# Designing a minibinder for a bacterial deaminase domain

The target was a bacterial CMP/dCMP-type deaminase domain-containing protein.

Target sequence: MRPTWDQYFLRIAREVASRSVCLRHQIGAVIVRNKRILTAGYNGPPAGLKHCEARGGCLRDRKKIPSGTRLDEDYALHAEANALLQAALHGVSTDGATMYCTHGPCSLCAKLMINAGIKRVVSAKPYPNDFAAQLLCEAGVKQEEHT

Starting binder sequence: GIVEAFELLIAIAEREGDEDRADFFRNMADRYRAQVRREGELSEDDRAFWRRLLRIMFDALDATPDEEAEFERLQRQ

This is the structural model for those sequences.
């Protein structure tokens, strides 16, 4: 059975995620407009910084930080943020685009996507965040979950 | 190789009358060529990544058995 365009772009986001060297979660994102990929990103440390393996393990695990809490205490940037920053780096507008991600957004990434002009967010796996969902809803950003 | 695999994908999409898919494949081929221009010879990891993407793209098509055999041949180059 031929995949839908949404299924197709989510499969590509999963392949992007496979390039992440994160010890906890491999997360991938692609930004699409008019059936064309504008940019892509996966979670990982800022360019030039050591990844978690070179530092003797994940900071969050070493500090026993619960998943989904204190998200600024991590060396890695989120896949969505990296995809948006790649667009910025290369001078590509994301206005009117759809964000495809392997996981649902956190509240920080929701804010970034809103201000970047993202109009639709499609996720492969649930990553419940009531505040992120509220922000997206209030901004009129459509949020969908596809498997 | 990878360029020839993109050319095959585009040809199949055009034969099927799927212009949106053909345009998408052209866009992806352009991104591949741009990366090669910037970096020269791609790493094995980069080439493997592109081959995996090509597989996903090919699987979205109604390829004939001959086209499938040609794709497999091109993936090995």
């Amino acid at each position: 059975m031929r995949p839908t365009w949404d299924q197709y772009f989510l499969r590509i986001a999963r392949e992007v995620a496979s390039r992440s060297v994160c010890l906890r979660h491999q997360i991938g994102a692609v930004i699409v407009r008019n059936k064309r990929i504008l940019t892509a990103g996966y979670n990982g440390p800022p360019a030039g910084l050591k990844h978690c393996e070179a530092r003797g393990g994940c900071l969050r695990d070493r500090k026993k930080i619960p998943s989904g809490t204190r998200l600024d205490e991590d060396y890695a940037l989120h896949a969505e943020a990296n995809a948006l920053l790649q667009a910025a780096l290369h001078g590509v507008s994301t206005d009117g685009a759809t964000m495809y991600c392997t996981h649902g957004p956190c509240s920080l990434c929701a804010k970034l996507m809103i201000n970047a002009g993202i109009k639709r967010v499609v996720s492969a796996k649930p990553y419940p965040n009531d505040f992120a969902a509220q922000l997206l809803c209030e901004a009129g950003v459509k949020q969908e979950e596809h498997t | 190789g990878i360029v020839e695999a993109f050319e095959l994908l585009i040809a199949i999409a055009e034969r099927e009358g799927d212009e949106d898919r053909a345009d998408f494949f052209r866009n992806m081929a352009d991104r591949y060529r741009a990366q090669v221009r910037r970096e020269g010879e791609l790493s094995e990891d980069d080439r493997a990544f592109w081959r995996r993407l090509l597989r996903i793209m090919f699987d979205a098509l109604d390829a004939t058995p001959d086209e499938e055999a040609e794709f497999e041949r091109l993936q090995r180059q």

All structures and binding effects here were predicted by a model, and experiments might show otherwise.

## Round 1: Phe25

Mutating the binder's phenylalanine 25 to tyrosine ranked lower than the starting design, which remained the baseline. Both rings, on helix 2, only grazed target Tyr8, so the contacts did not explain the decline.

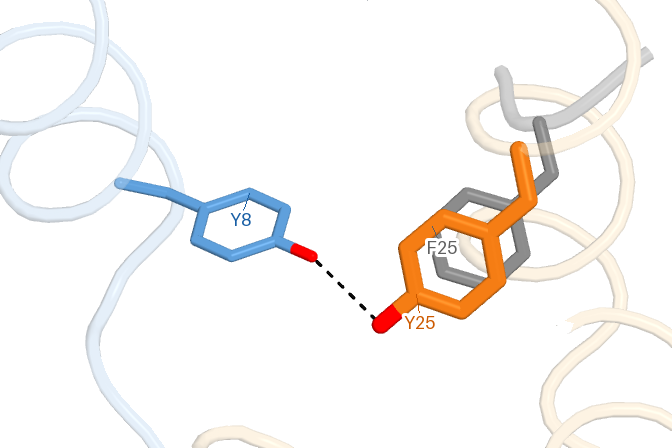
Phenylalanine 25 to tyrosine, with the old side chain in gray, the new one in orange and target Tyr8 in blue. Dashes in these pictures mark polar contacts in a single prediction; the text follows the consensus of the predictions, so the two can differ.

## Round 2: Arg52

Changing arginine 52 to histidine, on helix 3, ranked far lower and was discarded. Arginine had lain against target Glu15 and formed a salt bridge with it. The shorter, mostly neutral histidine may have been a poor substitute, but the mutant could not be placed reliably on the target.

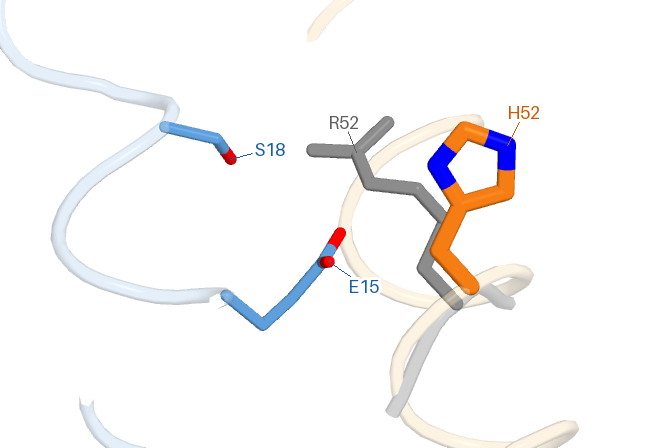
Arginine 52 to histidine, with target Glu15 and Ser18.

## Round 3: Met57

The mutation of methionine 57 to leucine, on helix 3, was expected to reduce affinity and was dropped. Leucine still touched target Tyr8 and added a backbone hydrogen bond to it, while binder Arg21 gained contacts with target Arg2 and Tyr8. However, binder Leu53 lost its packing with target Glu15, binder Ile56 with target Tyr8, and binder Ala60 its backbone hydrogen bond to target Arg2. The branched side chain may have unsettled the helix's fit.

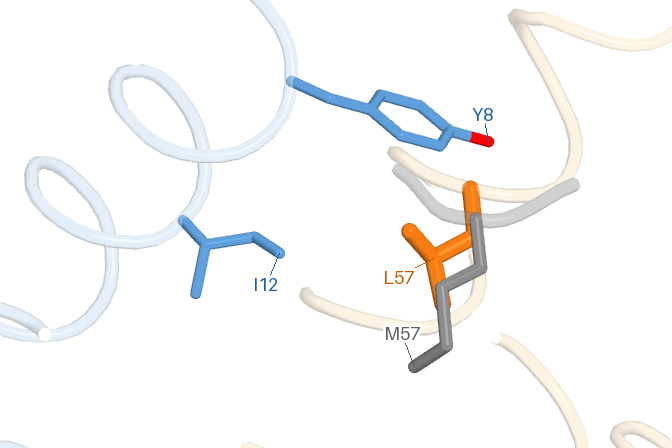
Methionine 57 to leucine, with target Tyr8 and Ile12.

## Round 4: Asn27 and Ala48

Together, asparagine 27 to serine and alanine 48 to arginine ranked higher and became the new baseline. On helix 2, asparagine had rested against target Arg36, which serine only brushed. Position 48, on helix 3, made no lasting target contact before or after. The contacts left the gain unexplained, and neither mutation could be credited alone.

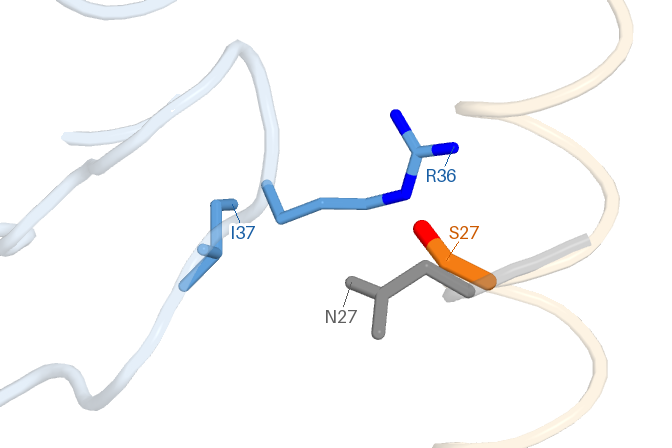
Asparagine 27 to serine, with target Arg36 and Ile37.

## Round 5: Arg21

Mutating arginine 21 to methionine, on helix 2, left the ranking about level, and the baseline stood. Methionine preserved the packing against target Trp5 and also reached target Tyr8, although binder Asp62 lost its salt bridge to target Arg2. This suggested that a long side chain mattered more here than a positive charge.

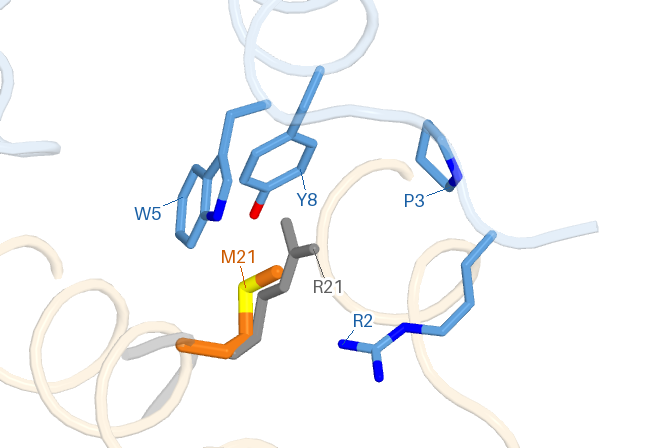
Arginine 21 to methionine, with target Arg2, Pro3, Trp5 and Tyr8.

## Round 6: Arg52

Changing arginine 52 to serine was expected to reduce affinity sharply, so arginine stayed. In this baseline it lay against target Glu15 without the earlier salt bridge. Serine kept that contact and added a hydrogen bond. Elsewhere, binder Asp59 gained a salt bridge to target Arg11, but binder Arg21 approached the similarly charged target Arg2, and binder Arg31 lost its packing with target Ile37. Taken with the histidine result, this suggested that arginine's length or charge suited the acidic site.

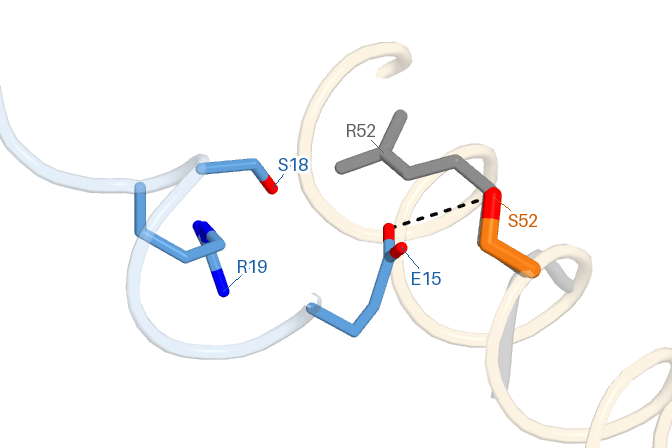
Arginine 52 to serine, with target Glu15, Ser18 and Arg19.

## Round 7: Glu16 and Arg31

A design combining glutamate 16 to arginine with arginine 31 to glycine ranked far lower and was set aside. The charge reversal on helix 1 removed a salt bridge to target Arg2, which also lost its bridge to binder Asp62. On helix 2, glycine gave up arginine's hydrogen bonds to the backbone of target Ile37 and Leu38, along with its packing, and may have loosened the helix. Either mutation could have been responsible.

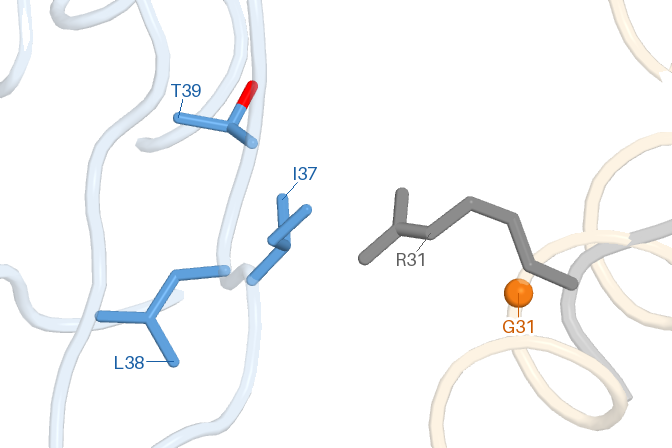
Arginine 31 to glycine, with target Ile37, Leu38 and Thr39.

## Round 8: Met57 and Asp62

Pairing methionine 57 to leucine with aspartate 62 to alanine ranked lower, and neither was kept. Alanine removed the binder loop's salt bridge to target Arg2. Leucine still met target Tyr8, but binder Leu53 and Ile56 again lost contact with target Glu15 and Tyr8, respectively. The resemblance to round 3 suggested that leucine alone could account for the decline.

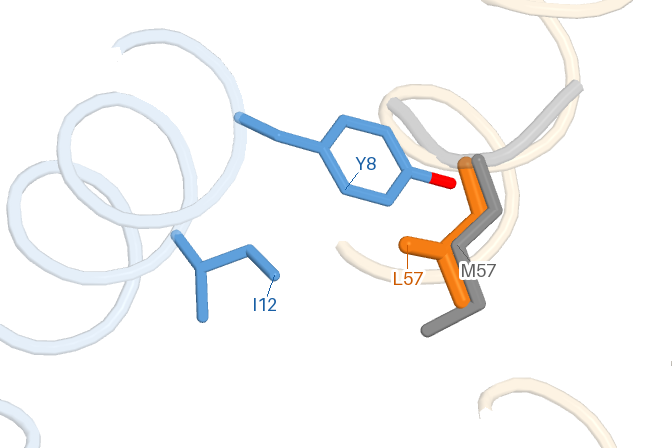
Methionine 57 to leucine, with target Tyr8 and Ile12.

## Round 9: Phe49

Mutation of phenylalanine 49 to tyrosine, on helix 3, was expected to reduce affinity and was not adopted. Phenylalanine had covered Glu15, Val16 and Arg19 on the target helix, whereas tyrosine lost Val16. Binder Arg21 and Arg31 also showed the contact changes seen in round 6. The added hydroxyl may have drawn the ring away from the nonpolar valine.

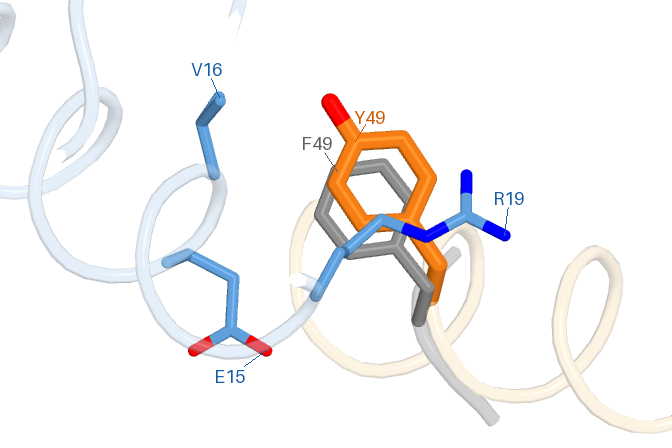
Phenylalanine 49 to tyrosine, with target Glu15, Val16 and Arg19.

## Round 10: Arg31 and Ile56

With arginine 31 to tryptophan and isoleucine 56 to lysine, the design ranked far lower and was discarded. Arginine had bonded to the backbone of a target strand, and isoleucine, on helix 3, had nestled among target Tyr8, Arg11, Ile12 and Glu15. Burying a charge there or adding a bulky ring beside the strand could have been costly, but the mutant's binding geometry was too uncertain to tell.

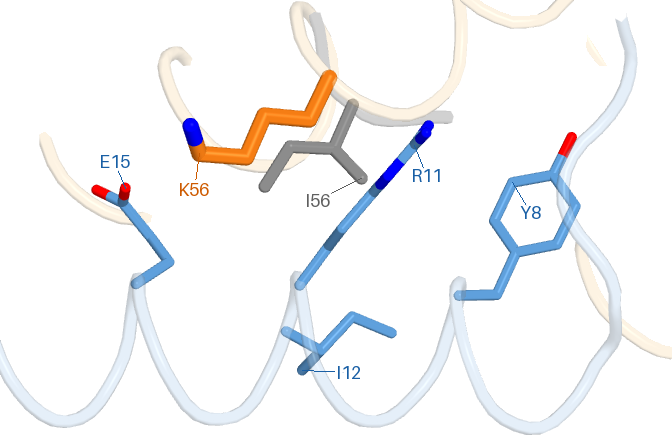
Isoleucine 56 to lysine, with target Tyr8, Arg11, Ile12 and Glu15.

## Round 11: Arg21

Changing arginine 21 to threonine ranked far lower, leaving the baseline in place. Threonine only skimmed target Arg2 and Trp5, and binder Asp62 lost its salt bridge to target Arg2. The methionine variant had lost that bridge without penalty, so the likelier cause was that threonine, short and less suited to helices, could not cover target Trp5.

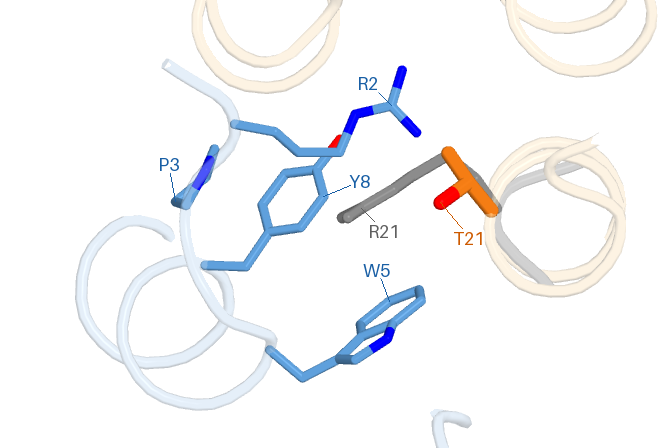
Arginine 21 to threonine, with target Arg2, Pro3, Trp5 and Tyr8.

## Round 12: Phe24

Mutating phenylalanine 24 to histidine, on helix 2, was expected to enhance affinity greatly, and this design became the baseline. Phenylalanine had sat among target Trp5, Tyr8, Phe9, Ile12 and Ile37. Histidine gave up the isoleucines, kept the aromatic neighbours, and formed hydrogen bonds to target Tyr8 and the backbone of target Lys35.

The site looked hydrophobic, yet it offered polar groups that a phenyl ring could not satisfy. Engaging them probably outweighed the lost packing, including that of binder Arg31 with target Ile37, and the approach of binder Arg21 to the positive target Arg2.

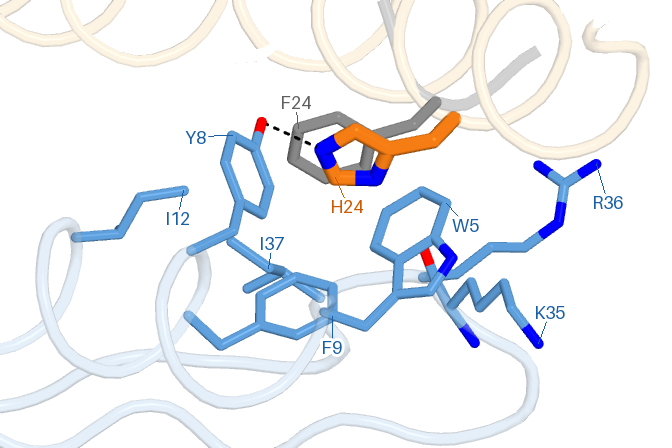
Phenylalanine 24 to histidine, with target Trp5, Tyr8, Phe9, Ile12, Lys35 and Ile37.

## Round 13: Asp18 and Leu53

The combination of aspartate 18 to leucine and leucine 53 to tryptophan ranked far lower and was dropped. The loop aspartate had formed a salt bridge with target Arg2, and the helix 3 leucine had fitted against target Ile12 and Glu15. No dependable model of the complex emerged, so lost charge pairing and crowding by tryptophan both remained possible causes.

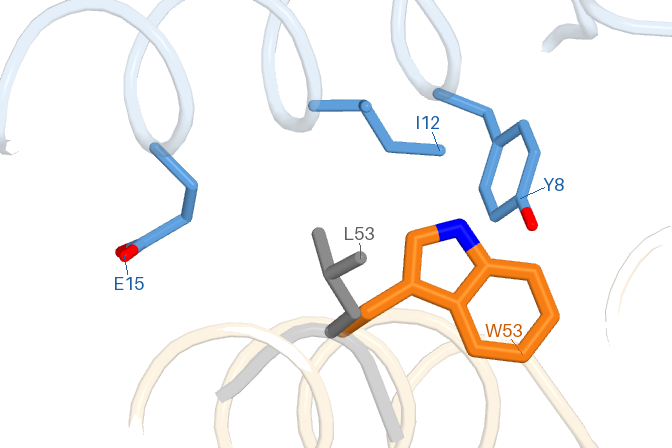
Leucine 53 to tryptophan, overlaid on the earlier design's pose, with target Tyr8, Ile12 and Glu15.

## Round 14: Asp20 and Ala60

Aspartate 20 to phenylalanine and alanine 60 to glutamine were together expected to reduce affinity, and neither was retained. On helix 2, phenylalanine lost aspartate's packing and salt bridge with target Lys35 and found no steady partner. On helix 3, glutamine kept the backbone hydrogen bond to target Arg2 and the contact with target Tyr8, but left target Pro3. Either loss might have mattered.

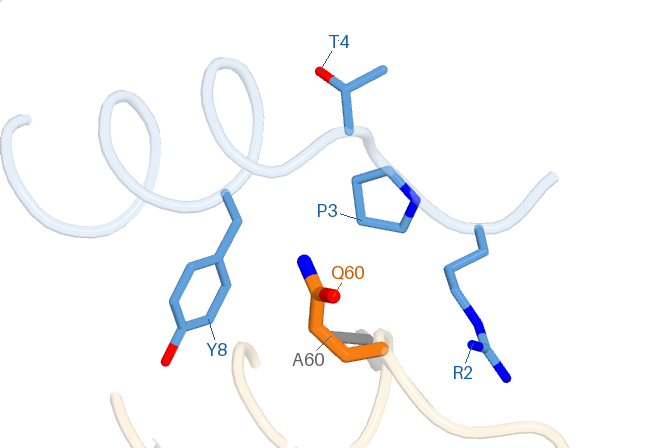
Alanine 60 to glutamine, with target Arg2, Pro3, Thr4 and Tyr8.

## Round 15: Arg31

Changing arginine 31 to isoleucine ranked about the same, and the baseline was unchanged. The hydrogen bonds to the backbone of target Ile37 and Leu38 gave way to a glancing contact with Ile37. Those bonds therefore seemed dispensable, at least in this baseline. The declines in rounds 7 and 10 may instead have reflected the partner mutations, or properties peculiar to glycine and tryptophan.

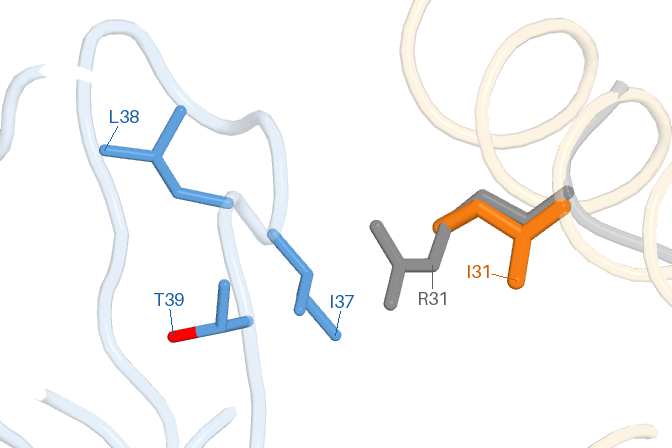
Arginine 31 to isoleucine, with target Ile37, Leu38 and Thr39.

## Round 16: Asp62

Mutating aspartate 62 to asparagine left predicted affinity essentially unchanged and was not carried forward. In this baseline, aspartate touched target Arg2 without a salt bridge, and asparagine did likewise. The charge apparently contributed little.

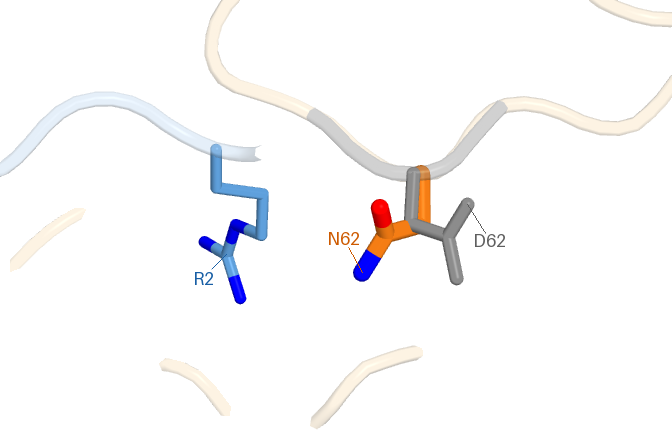
Aspartate 62 to asparagine, with target Arg2.

## Round 17: Asp20 and Arg31

Aspartate 20 to glutamate, combined with arginine 31 to leucine, ranked about level with the baseline and did not replace it. Glutamate lost the salt bridge to target Lys35 but stayed against it, gaining packing and a hydrogen bond with target Trp5. Leucine traded arginine's bonds to the strand backbone for packing against target Ile37. These exchanges may each have been neutral, or may have cancelled out.

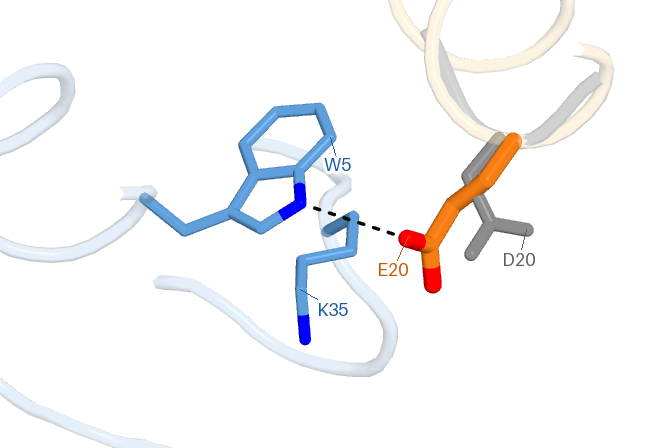
Aspartate 20 to glutamate, with target Trp5 and Lys35.

## The final design and what the target favored

The best design came from round 12 and ranked far higher than the start. It carried phenylalanine 24 to histidine, asparagine 27 to serine and alanine 48 to arginine, and its interface was predicted with confidence.

Final binder sequence: GIVEAFELLIAIAEREGDEDRADHFRSMADRYRAQVRREGELSEDDRRFWRRLLRIMFDALDATPDEEAEFERLQRQ

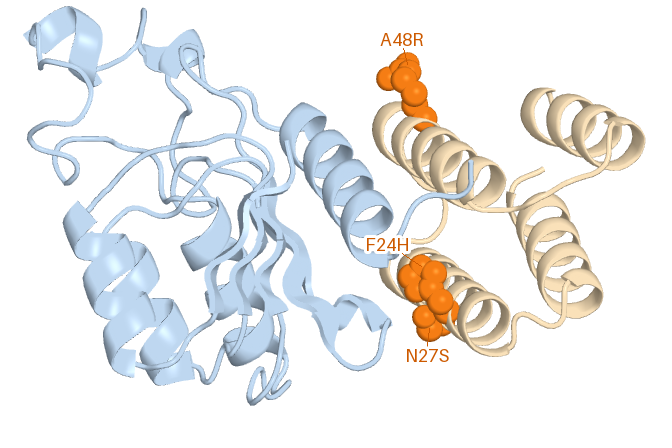
The final complex, with the target in pale blue, the binder in pale orange and the side chains that differ from the start as orange spheres.

On binder helix 2, the predictions favored histidine at 24, able to pack among the target's aromatic rings while forming hydrogen bonds. They also favored a long side chain at 21, arginine or methionine, against target Trp5. Binder Ser27 and Arg48 were supported only as a pair, while position 31 tolerated isoleucine and loop position 62 tolerated asparagine.

On helix 3, they favored Arg52 beside target Glu15 and a nonpolar face of Phe49, Leu53, Ile56, Met57 and Ala60 along the target helix. The binder's acidic Glu16 and Asp18 complemented target Arg2, as Asp20 did target Lys35. Evidence for positions 16, 18, 20, 53, 56 and 60 came only from paired mutations.

The predictions argued against histidine or serine at 52, threonine at 21, leucine at 57 and tyrosine at 25 or 49. Less certainly, they disfavored removing the acids at 16, 18 and 20, or adding bulk or charge to the nonpolar face.